The target is a DUF4376 domain-containing protein from Bacteroidales: MNKAIYTERKTLVKYDDNRYMAYLNEEVIEDYVPEVRDGEEAPEPVTGYAYTGTEPDGGTLIASGDMSRDSLINGIIRSRYSQTEEDAIKTHQIELFKNPDIAKAGDYEAEWEAFNAFRTEAIATVDRWLE

The starting binder is a nanobody, numbered sequentially along its chain: EVQLLESGGGLVQPGGSLRLSCAASGRAVSLLTMGWFRQAPGKGREFVATIQNIGGTTYYGDSVKGRFTISRDNSKNTAYLQMNSLRAEDTAVYYCAADEAKLTNPSNRYLYDYWGQGTQVTVSS

Predicted complex (target, then binder):
């Protein structure tokens, strides 16, 4: 993962017919003072926006054919989880419901919580973009 | 929660050496980008060194390049700053910093989420 900071908020940019560059995991820095060269006065503080992603600029390539809510959410989820991985996580919850005493119960609970937190954040992110 | 604790500061003569340590807790140091910054009285924080997470690429400030070496020991969950050929201008409070991502600009202190409380290094005849 790569982290970069900007002086303007970034959301997403069309990359090609089937992909967008999405700027995820936003951190807001209220009194960011950009670096200056030796001998220059520090500029006035501005709001900074940091993004963490898979790409060198802090963005993440997501697969989406359009800007529909469900397509963007799925694109974000697929950037971290394959469909097979998601299906397995859900199946493990069914196994845990049927038999709470299985040896892997803790592992299955942890992976569900991680997946659900990621999915919840993806939904919140897309809703902010499209509001 | 990631916590960082610096140690190894002290008084040293010009030309001497010190090794600073930064013990991390709450996350494996192999998953952290670890950095050192320093602050002399009346000055802003100056970039000293960084070792990126996975891959271990190192970066140094121009004023310390060739004299200081950053490293880590995953078994002790600790990063180190080896400081050789110390000069009076190296006198500062040295801060350990960390982040969970690879940093696009390691000299930018605003990219580091976690900070230690600092350890004093004094270089004086």
């Amino acid at each position: 993962m790569n982290k970069a900071i900007y002086t303007e908020r970034k959301t997403l940019v069309k990359y090609d017919d089937n992909r967008y560059m999405a700027y995820l995991n936003e951190e807001v820095i209220e009194d960011y003072v950009p670096e200056v060269r030796d001998g220059e006065e520090a500029p006035e503080p501005v709001t900074g926006y940091a993004y963490t992603g898979t790409e060198p600029d802090g963005g993440t390539l997501i697969a989406s054919g359009d800007m529909s809510r469900d397509s963007l959410i799925n694109g974000i989820i697929r950037s971290r989880y394959s469909q097979t991985e998601e299906d397995a996580i859900k199946t493990h919850q069914i196994e845990l419901f049927k038999n709470p005493d299985i040896a892997k119960a803790g592992d299955y609970e942890a992976e569900w919580e991680a997946f659900n937190a990621f999915r919840t954040e993806a939904i919140a992110t897309v809703d902010r973009w499209l509001e | 929660e990631v916590q960082l604790l610096e140690s190894g500061g002290g008084l040293v003569q010009p030309g001497g050496s010190l090794r600073l340590s930064c013990a991390a807790s709450g996350r494996a140091v192999s998953l952290l980008t670890m950095g050192w910054f320093r602050q002399a009285p009346g000055k802003g924080r100056e970039f000293v060194a960084t070792i990126q997470n996975i891959g271990g690429t190192t970066y140094y400030g121009d004023s310390v390049k060739g004299r200081f070496t950053i490293s880590r020991d995953n078994s002790k969950n600790t990063a180190y700053l080896q400081m050789n050929s110390l000069r009076a201008e190296d006198t500062a409070v040295y801060y350990c910093a960390a982040d969970e991502a690879k940093l696009t600009n390691p000299s930018n202190r605003y990219l580091y989420d976690y900070w230690g409380q600092g350890t004093q290094v004094t270089v004086s005849s």

The site comprises the target's first strand (Met1 to Ile5), strand residues Glu27, Ile29 and Thr52, and loops around Tyr32 and Pro56. The nanobody meets it with CDR3, which holds all the binder residues numbered 99 to 113. Every structure and binding effect here is predicted from modelled interfaces, not measured. Each step edits the binder, starting from the best design so far, called the parent.

## Step 1: Lys102Tyr

Q: Binder Lys102 forms backbone-to-backbone hydrogen bonds with target Met1 and Lys3. What happens to binding if we go with Lys102Tyr?

A: Nothing really; predicted binding is roughly unchanged, and the parent stays. Tyrosine keeps the same bonds and adds none, probably because this pairing uses main-chain atoms that both residues share.

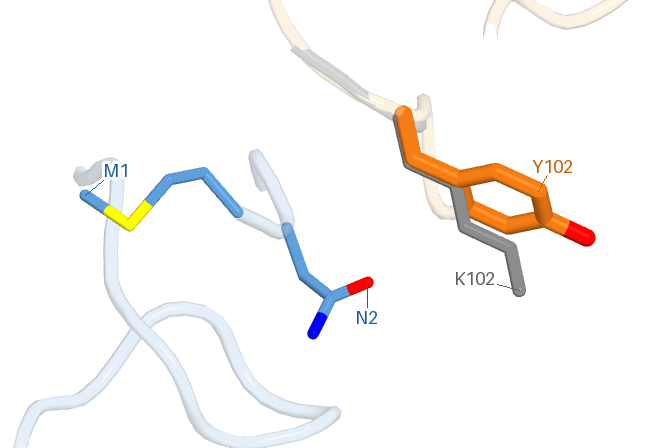
Lys102Tyr beside target Met1 and Asn2, with the old side chain gray, the new one orange and target residues blue. In every panel, a dashed line is a polar contact in that particular model; only those that persist from model to model count as bonds in the text.

## Step 2: Asn108Lys

Q: Binder Asn108 hydrogen-bonds to target Tyr32. Would you expect Asn108Lys to help this binder engage the target?

A: No, it is predicted to hinder engagement severely, and is dropped. The variant has no reliable docked position. Although target Glu35 offers an opposite charge nearby, lysine may be too long to replace asparagine's close-range bond.

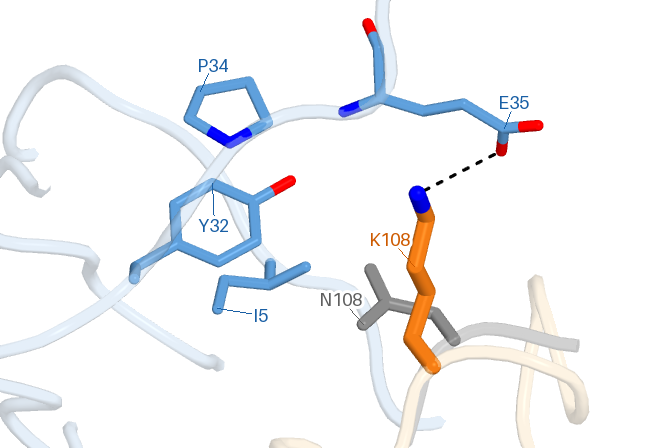
Asn108Lys with target Ile5, Tyr32, Pro34 and Glu35.

## Step 3: Leu111Tyr

Q: Binder Leu111 lies against target Lys3, Ala4 and Ile5, and its backbone hydrogen-bonds to Lys3. Is the interaction likely to be reinforced by Leu111Tyr?

A: Yes, it is predicted to be greatly reinforced, and this becomes the parent. Tyrosine keeps those contacts and adds a hydrogen bond to the Ile5 backbone. Its ring probably covers the strand while its hydroxyl anchors it.

Nearby, binder Asn108 trades target Tyr32 for the Val33 backbone, binder Tyr110 leaves target Ile29, and binder Asp99 loses its packing against target Lys3 but keeps the salt bridge.

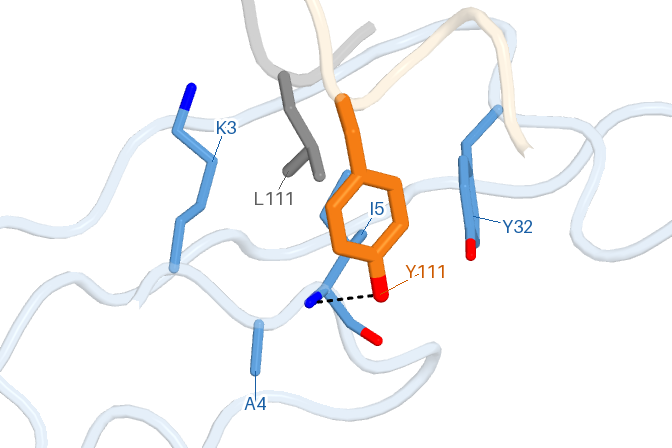
Leu111Tyr with target Lys3, Ala4, Ile5 and Tyr32.

## Step 4: Tyr111Trp

Q: Binder Tyr111 now covers target Lys3 to Ile5 and bonds to the Ile5 backbone. Does Tyr111Trp favour or disfavour binding?

A: It strongly disfavours predicted binding, so tyrosine stays. Tryptophan covers the same residues but loses the Ile5 bond, and binder Thr104 slips off target Ala4. The larger ring probably crowds the loop without replacing the hydroxyl.

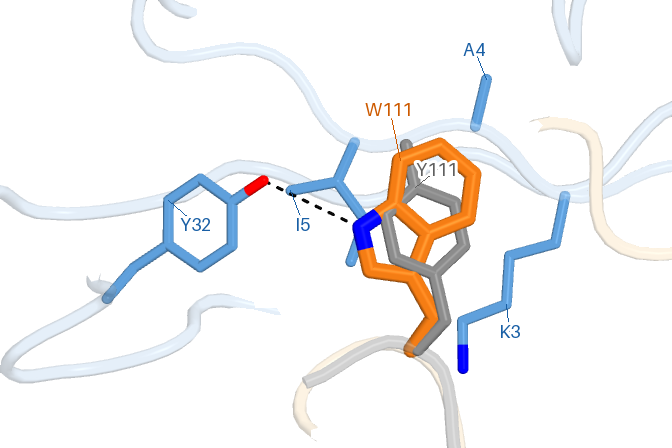
Tyr111Trp with target Lys3, Ala4, Ile5 and Tyr32.

## Step 5: Tyr110Lys and Tyr111Phe

Q: Binder Tyr110 rests against target Tyr32 and Val33, and Tyr111 against the first strand. What's the verdict on Tyr110Lys with Tyr111Phe?

A: Unfavourable, with much weaker predicted binding, and the pair is dropped. No dependable complex emerges. Position 110 loses its ring and position 111 its hydroxyl, and either loss could be responsible.

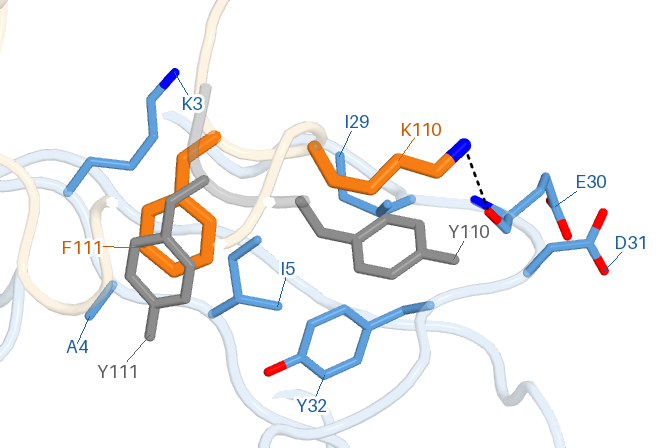
Tyr110Lys and Tyr111Phe with target Lys3 to Ile5 and Ile29 to Tyr32.

## Step 6: Asn108Tyr and Tyr111Phe

Q: Binder Asn108 bonds to the backbone of target Val33, and Tyr111 to that of Ile5. What happens if we go with Asn108Tyr and Tyr111Phe?

A: Predicted binding gets much weaker, so the parent stays. The binder's placement is uncertain. Phenylalanine cannot make the hydroxyl bond, but a bulky ring at 108 may also fit poorly, and this step cannot separate the two.

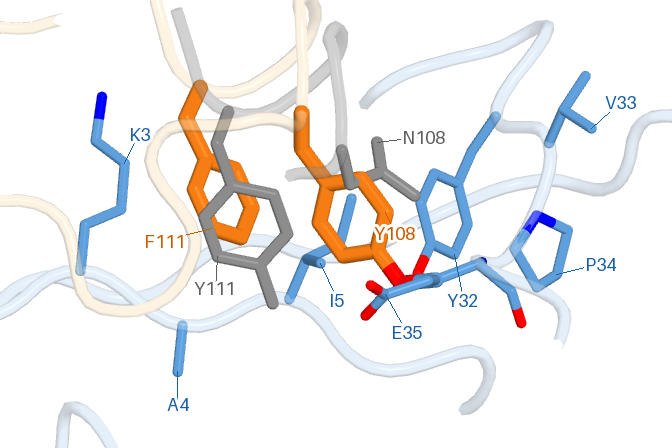
Asn108Tyr and Tyr111Phe with target Lys3 to Ile5 and Tyr32 to Glu35.

## Step 7: Asp99Trp

Q: Binder Asp99 forms a salt bridge with target Lys3. Would you expect Asp99Trp to help the binder engage?

A: No, it should hinder engagement badly according to the prediction, and is discarded. The variant cannot be placed with confidence. Tryptophan removes a charge partner for Lys3 and adds considerable bulk, both plausible causes.

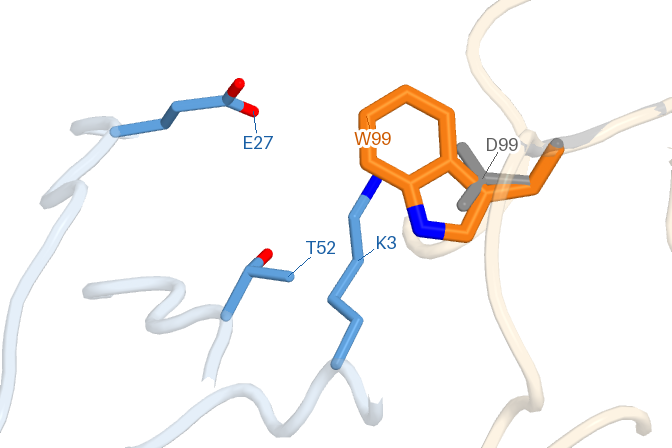
Asp99Trp laid onto the parent's pose, with target Lys3, Glu27 and Thr52.

## Step 8: Lys102Asn

Q: Binder Lys102 still pairs with target Met1 and Lys3 through its backbone. Is the interaction likely to be reinforced by Lys102Asn?

A: Yes, the prediction has it reinforced, and this becomes the parent. Asparagine keeps the pairing and adds a hydrogen bond to target Asn2. Its short amide seems to suit a partner that neither lysine nor tyrosine engages.

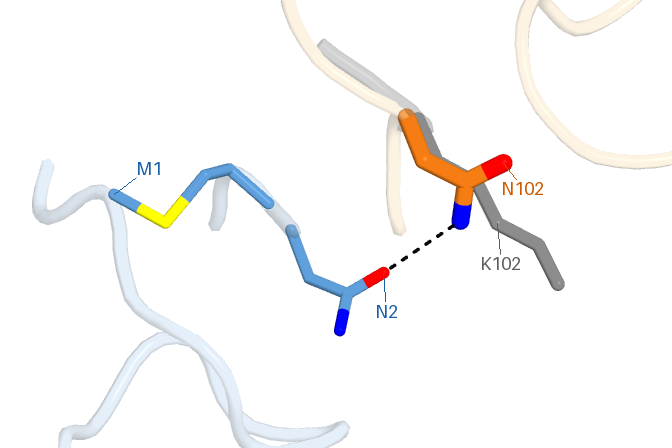
Lys102Asn with target Met1 and Asn2.

## Step 9: Ala101Pro and Thr104Ser

Q: Binder Ala101 only grazes target Met1, Lys3 and Thr52, while Thr104 bonds to the Lys3 backbone and touches Ala4. Does Ala101Pro with Thr104Ser favour or disfavour binding?

A: The pair disfavours predicted binding and is dropped. Serine keeps threonine's contacts, and proline presses against target Met1 to Lys3 and Thr52, but binder Asn102 loses its bond to target Asn2. Proline's rigidity may shift its neighbour, though serine could also contribute.

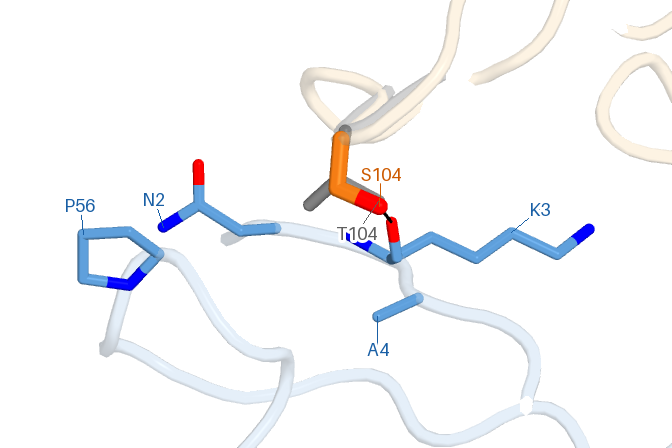
Thr104Ser with target Asn2, Lys3, Ala4 and Pro56.

## Step 10: Leu103Phe and Tyr111Met

Q: Binder Leu103 and Tyr111 both lean on target Lys3, with Tyr111 extending to Ala4 and Ile5. What's the verdict on Leu103Phe with Tyr111Met?

A: Unfavourable: predicted binding is far weaker, and neither edit is kept. There is no trustworthy binding geometry to inspect. Methionine lacks tyrosine's ring and hydroxyl, while phenylalanine might crowd Lys3, so the cause remains open.

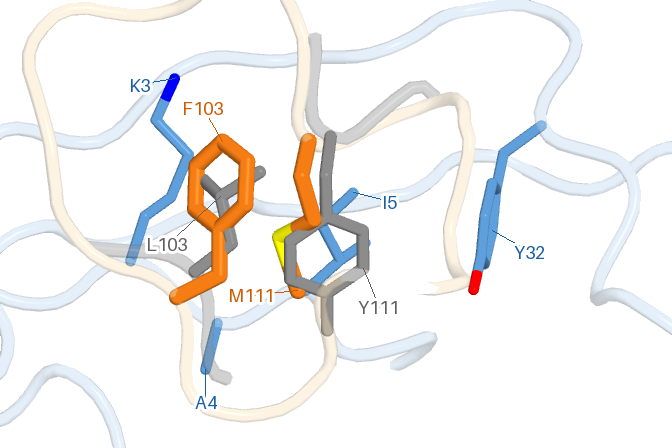
Leu103Phe and Tyr111Met with target Lys3, Ala4, Ile5 and Tyr32.

## Step 11: Tyr111Asp

Q: Binder Tyr111 offers target Lys3 to Ile5 both a broad surface and hydrogen bonding. What happens if we go with Tyr111Asp?

A: Predicted binding falls sharply, so tyrosine stays. The variant finds no convincing position. Aspartate could in principle attract Lys3, but it is probably too short and too polar to cover Ala4 and Ile5.

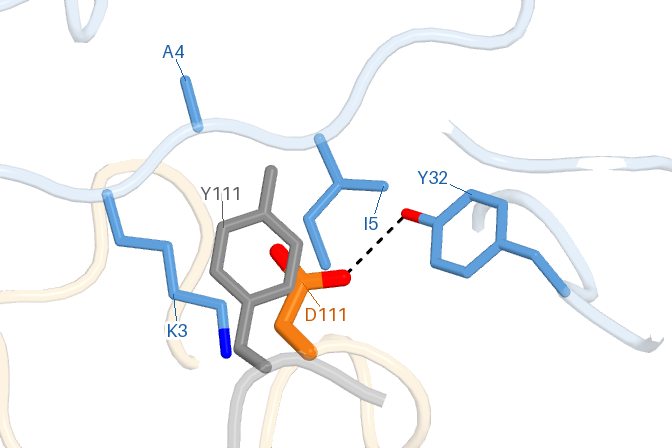
Tyr111Asp with target Lys3, Ala4, Ile5 and Tyr32.

## Step 12: Asn102Asp and Tyr111Leu

Q: Binder Asn102 bonds to target Asn2, and Tyr111 to the Ile5 backbone. Would you expect Asn102Asp with Tyr111Leu to help engagement?

A: No, the pair is predicted to hinder it greatly and is dropped. The docking is unreliable. Restoring leucine undoes the gain of step 3, but the starting design docks with leucine there, so losing the amide at 102 may add to the damage.

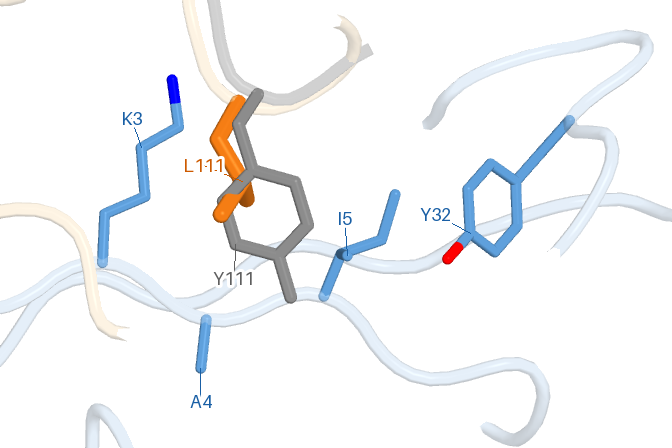
Tyr111Leu with target Lys3, Ala4, Ile5 and Tyr32.

## Step 13: Asn105Pro and Tyr110Phe

Q: In this parent, binder Asn105 just brushes target Pro34, and Tyr110 sits against target Tyr32 and Val33. Is the interaction likely to be reinforced by Asn105Pro with Tyr110Phe?

A: No, it is predicted to be badly undermined, and the parent stays. No credible arrangement emerges, and the parent's contacts do not explain why. Proline may distort CDR3, or the Tyr110 hydroxyl may matter more than it appears to.

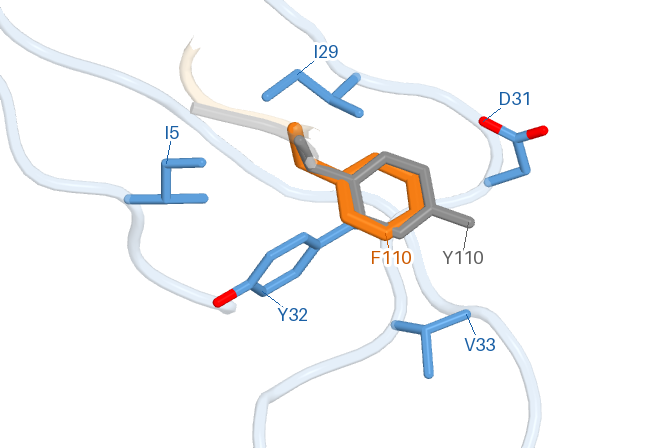
Tyr110Phe with target Ile5, Ile29, Asp31, Tyr32 and Val33.

## Step 14: Asn108Asp

Q: Binder Asn108 now bonds to the backbones of target Val33 and Pro34. Does Asn108Asp favour or disfavour binding?

A: It does neither in the prediction, so the parent stays. Aspartate instead bonds to target Tyr32, touches Glu35 and makes a backbone hydrogen bond to it, while binder Tyr110 regains target Ile29. These gains may be offset by the lost bonds and by repulsion from Glu35.

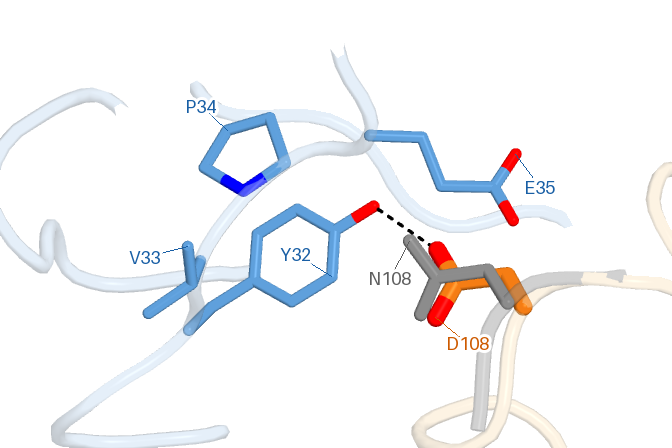
Asn108Asp with target Tyr32, Val33, Pro34 and Glu35.

## Step 15: Ala101Phe and Asn108Asp

Q: Binder Ala101 scarcely reaches target Met1, Lys3 and Thr52, and Asn108 bonds to the Val33 and Pro34 backbones. What's the verdict on Ala101Phe with Asn108Asp?

A: Favourable: predicted binding improves, and both edits enter the parent. Phe101 settles against Met1, Lys3 and Thr52, while Asp108 engages Tyr32 and Glu35. Since Asn108Asp alone is neutral, the gain probably comes from the ring filling space that alanine leaves empty.

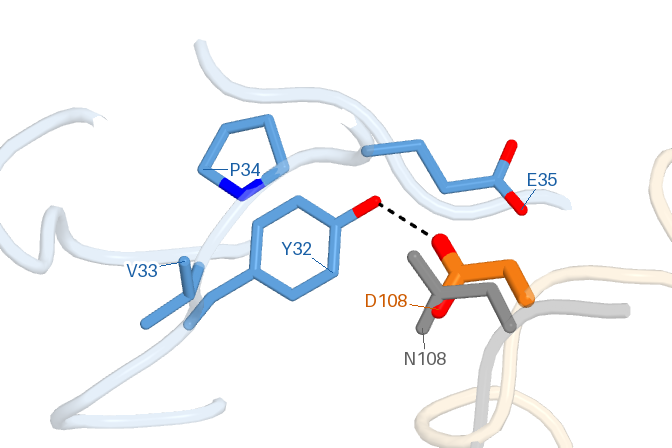
Asn108Asp with target Tyr32, Val33, Pro34 and Glu35.

## Step 16: Ala28Thr and Thr104Val

Q: Binder Ala28, in CDR1, has no lasting target contact. Binder Thr104 touches target Ala4 and bonds to the Lys3 backbone through both main chain and side chain. What happens if we go with Ala28Thr and Thr104Val?

A: Predicted binding is roughly unchanged, so the parent stays. Thr28 makes no steady contact either. Valine loses the side-chain bond but keeps the main-chain one and rests against Lys3 and Ala4, which may compensate. Binder Asp108 also loses its backbone bond to target Glu35.

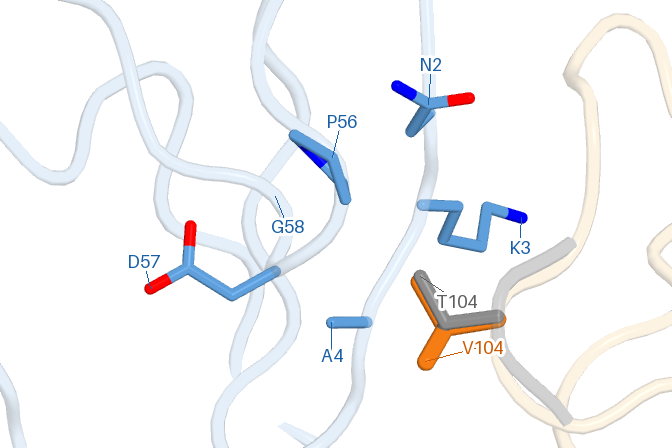
Thr104Val with target Asn2 to Ala4 and Pro56 to Gly58.

## The resulting design

The best design comes from step 15 and carries Ala101Phe, Lys102Asn, Asn108Asp and Leu111Tyr. Its interface is modelled with confidence, and its predicted binding is far better than the starting nanobody's.

Its sequence is: EVQLLESGGGLVQPGGSLRLSCAASGRAVSLLTMGWFRQAPGKGREFVATIQNIGGTTYYGDSVKGRFTISRDNSKNTAYLQMNSLRAEDTAVYYCAADEFNLTNPSDRYYYDYWGQGTQVTVSS

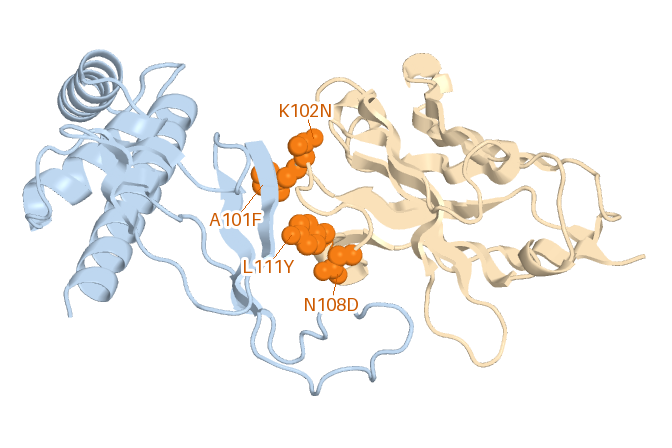
The whole final complex, with the target pale blue, the binder pale orange and side chains that differ from the start as orange spheres.

## What this target wants

The predictions favour a CDR3 that pairs with the target's first strand through the backbone of binder positions 102 and 104. Around target Lys3, they favour keeping the salt bridges from binder Asp99 and Asp113 and the nonpolar contact from Leu103.

The clearest predicted preference is tyrosine at binder position 111, covering target Lys3 to Ile5 and bonding to the Ile5 backbone. A short amide at 102 reaches target Asn2, and phenylalanine at 101 appears to suit target Met1, Lys3 and Thr52. Position 104 seems to accept threonine or valine.

At the target's Tyr32 to Glu35 loop, the favoured design keeps binder Tyr110 against Tyr32 and Val33, with Asn105 and Ser107 bonding to Glu35. Position 108 accepts the compact, polar asparagine or aspartate.

The predictions argue against replacing Tyr111, putting lysine at 108 or swapping Asp99 for tryptophan. Proline at 101 or 105 and changes to Leu103 or Tyr110 also warrant caution, though each is tested only alongside another edit.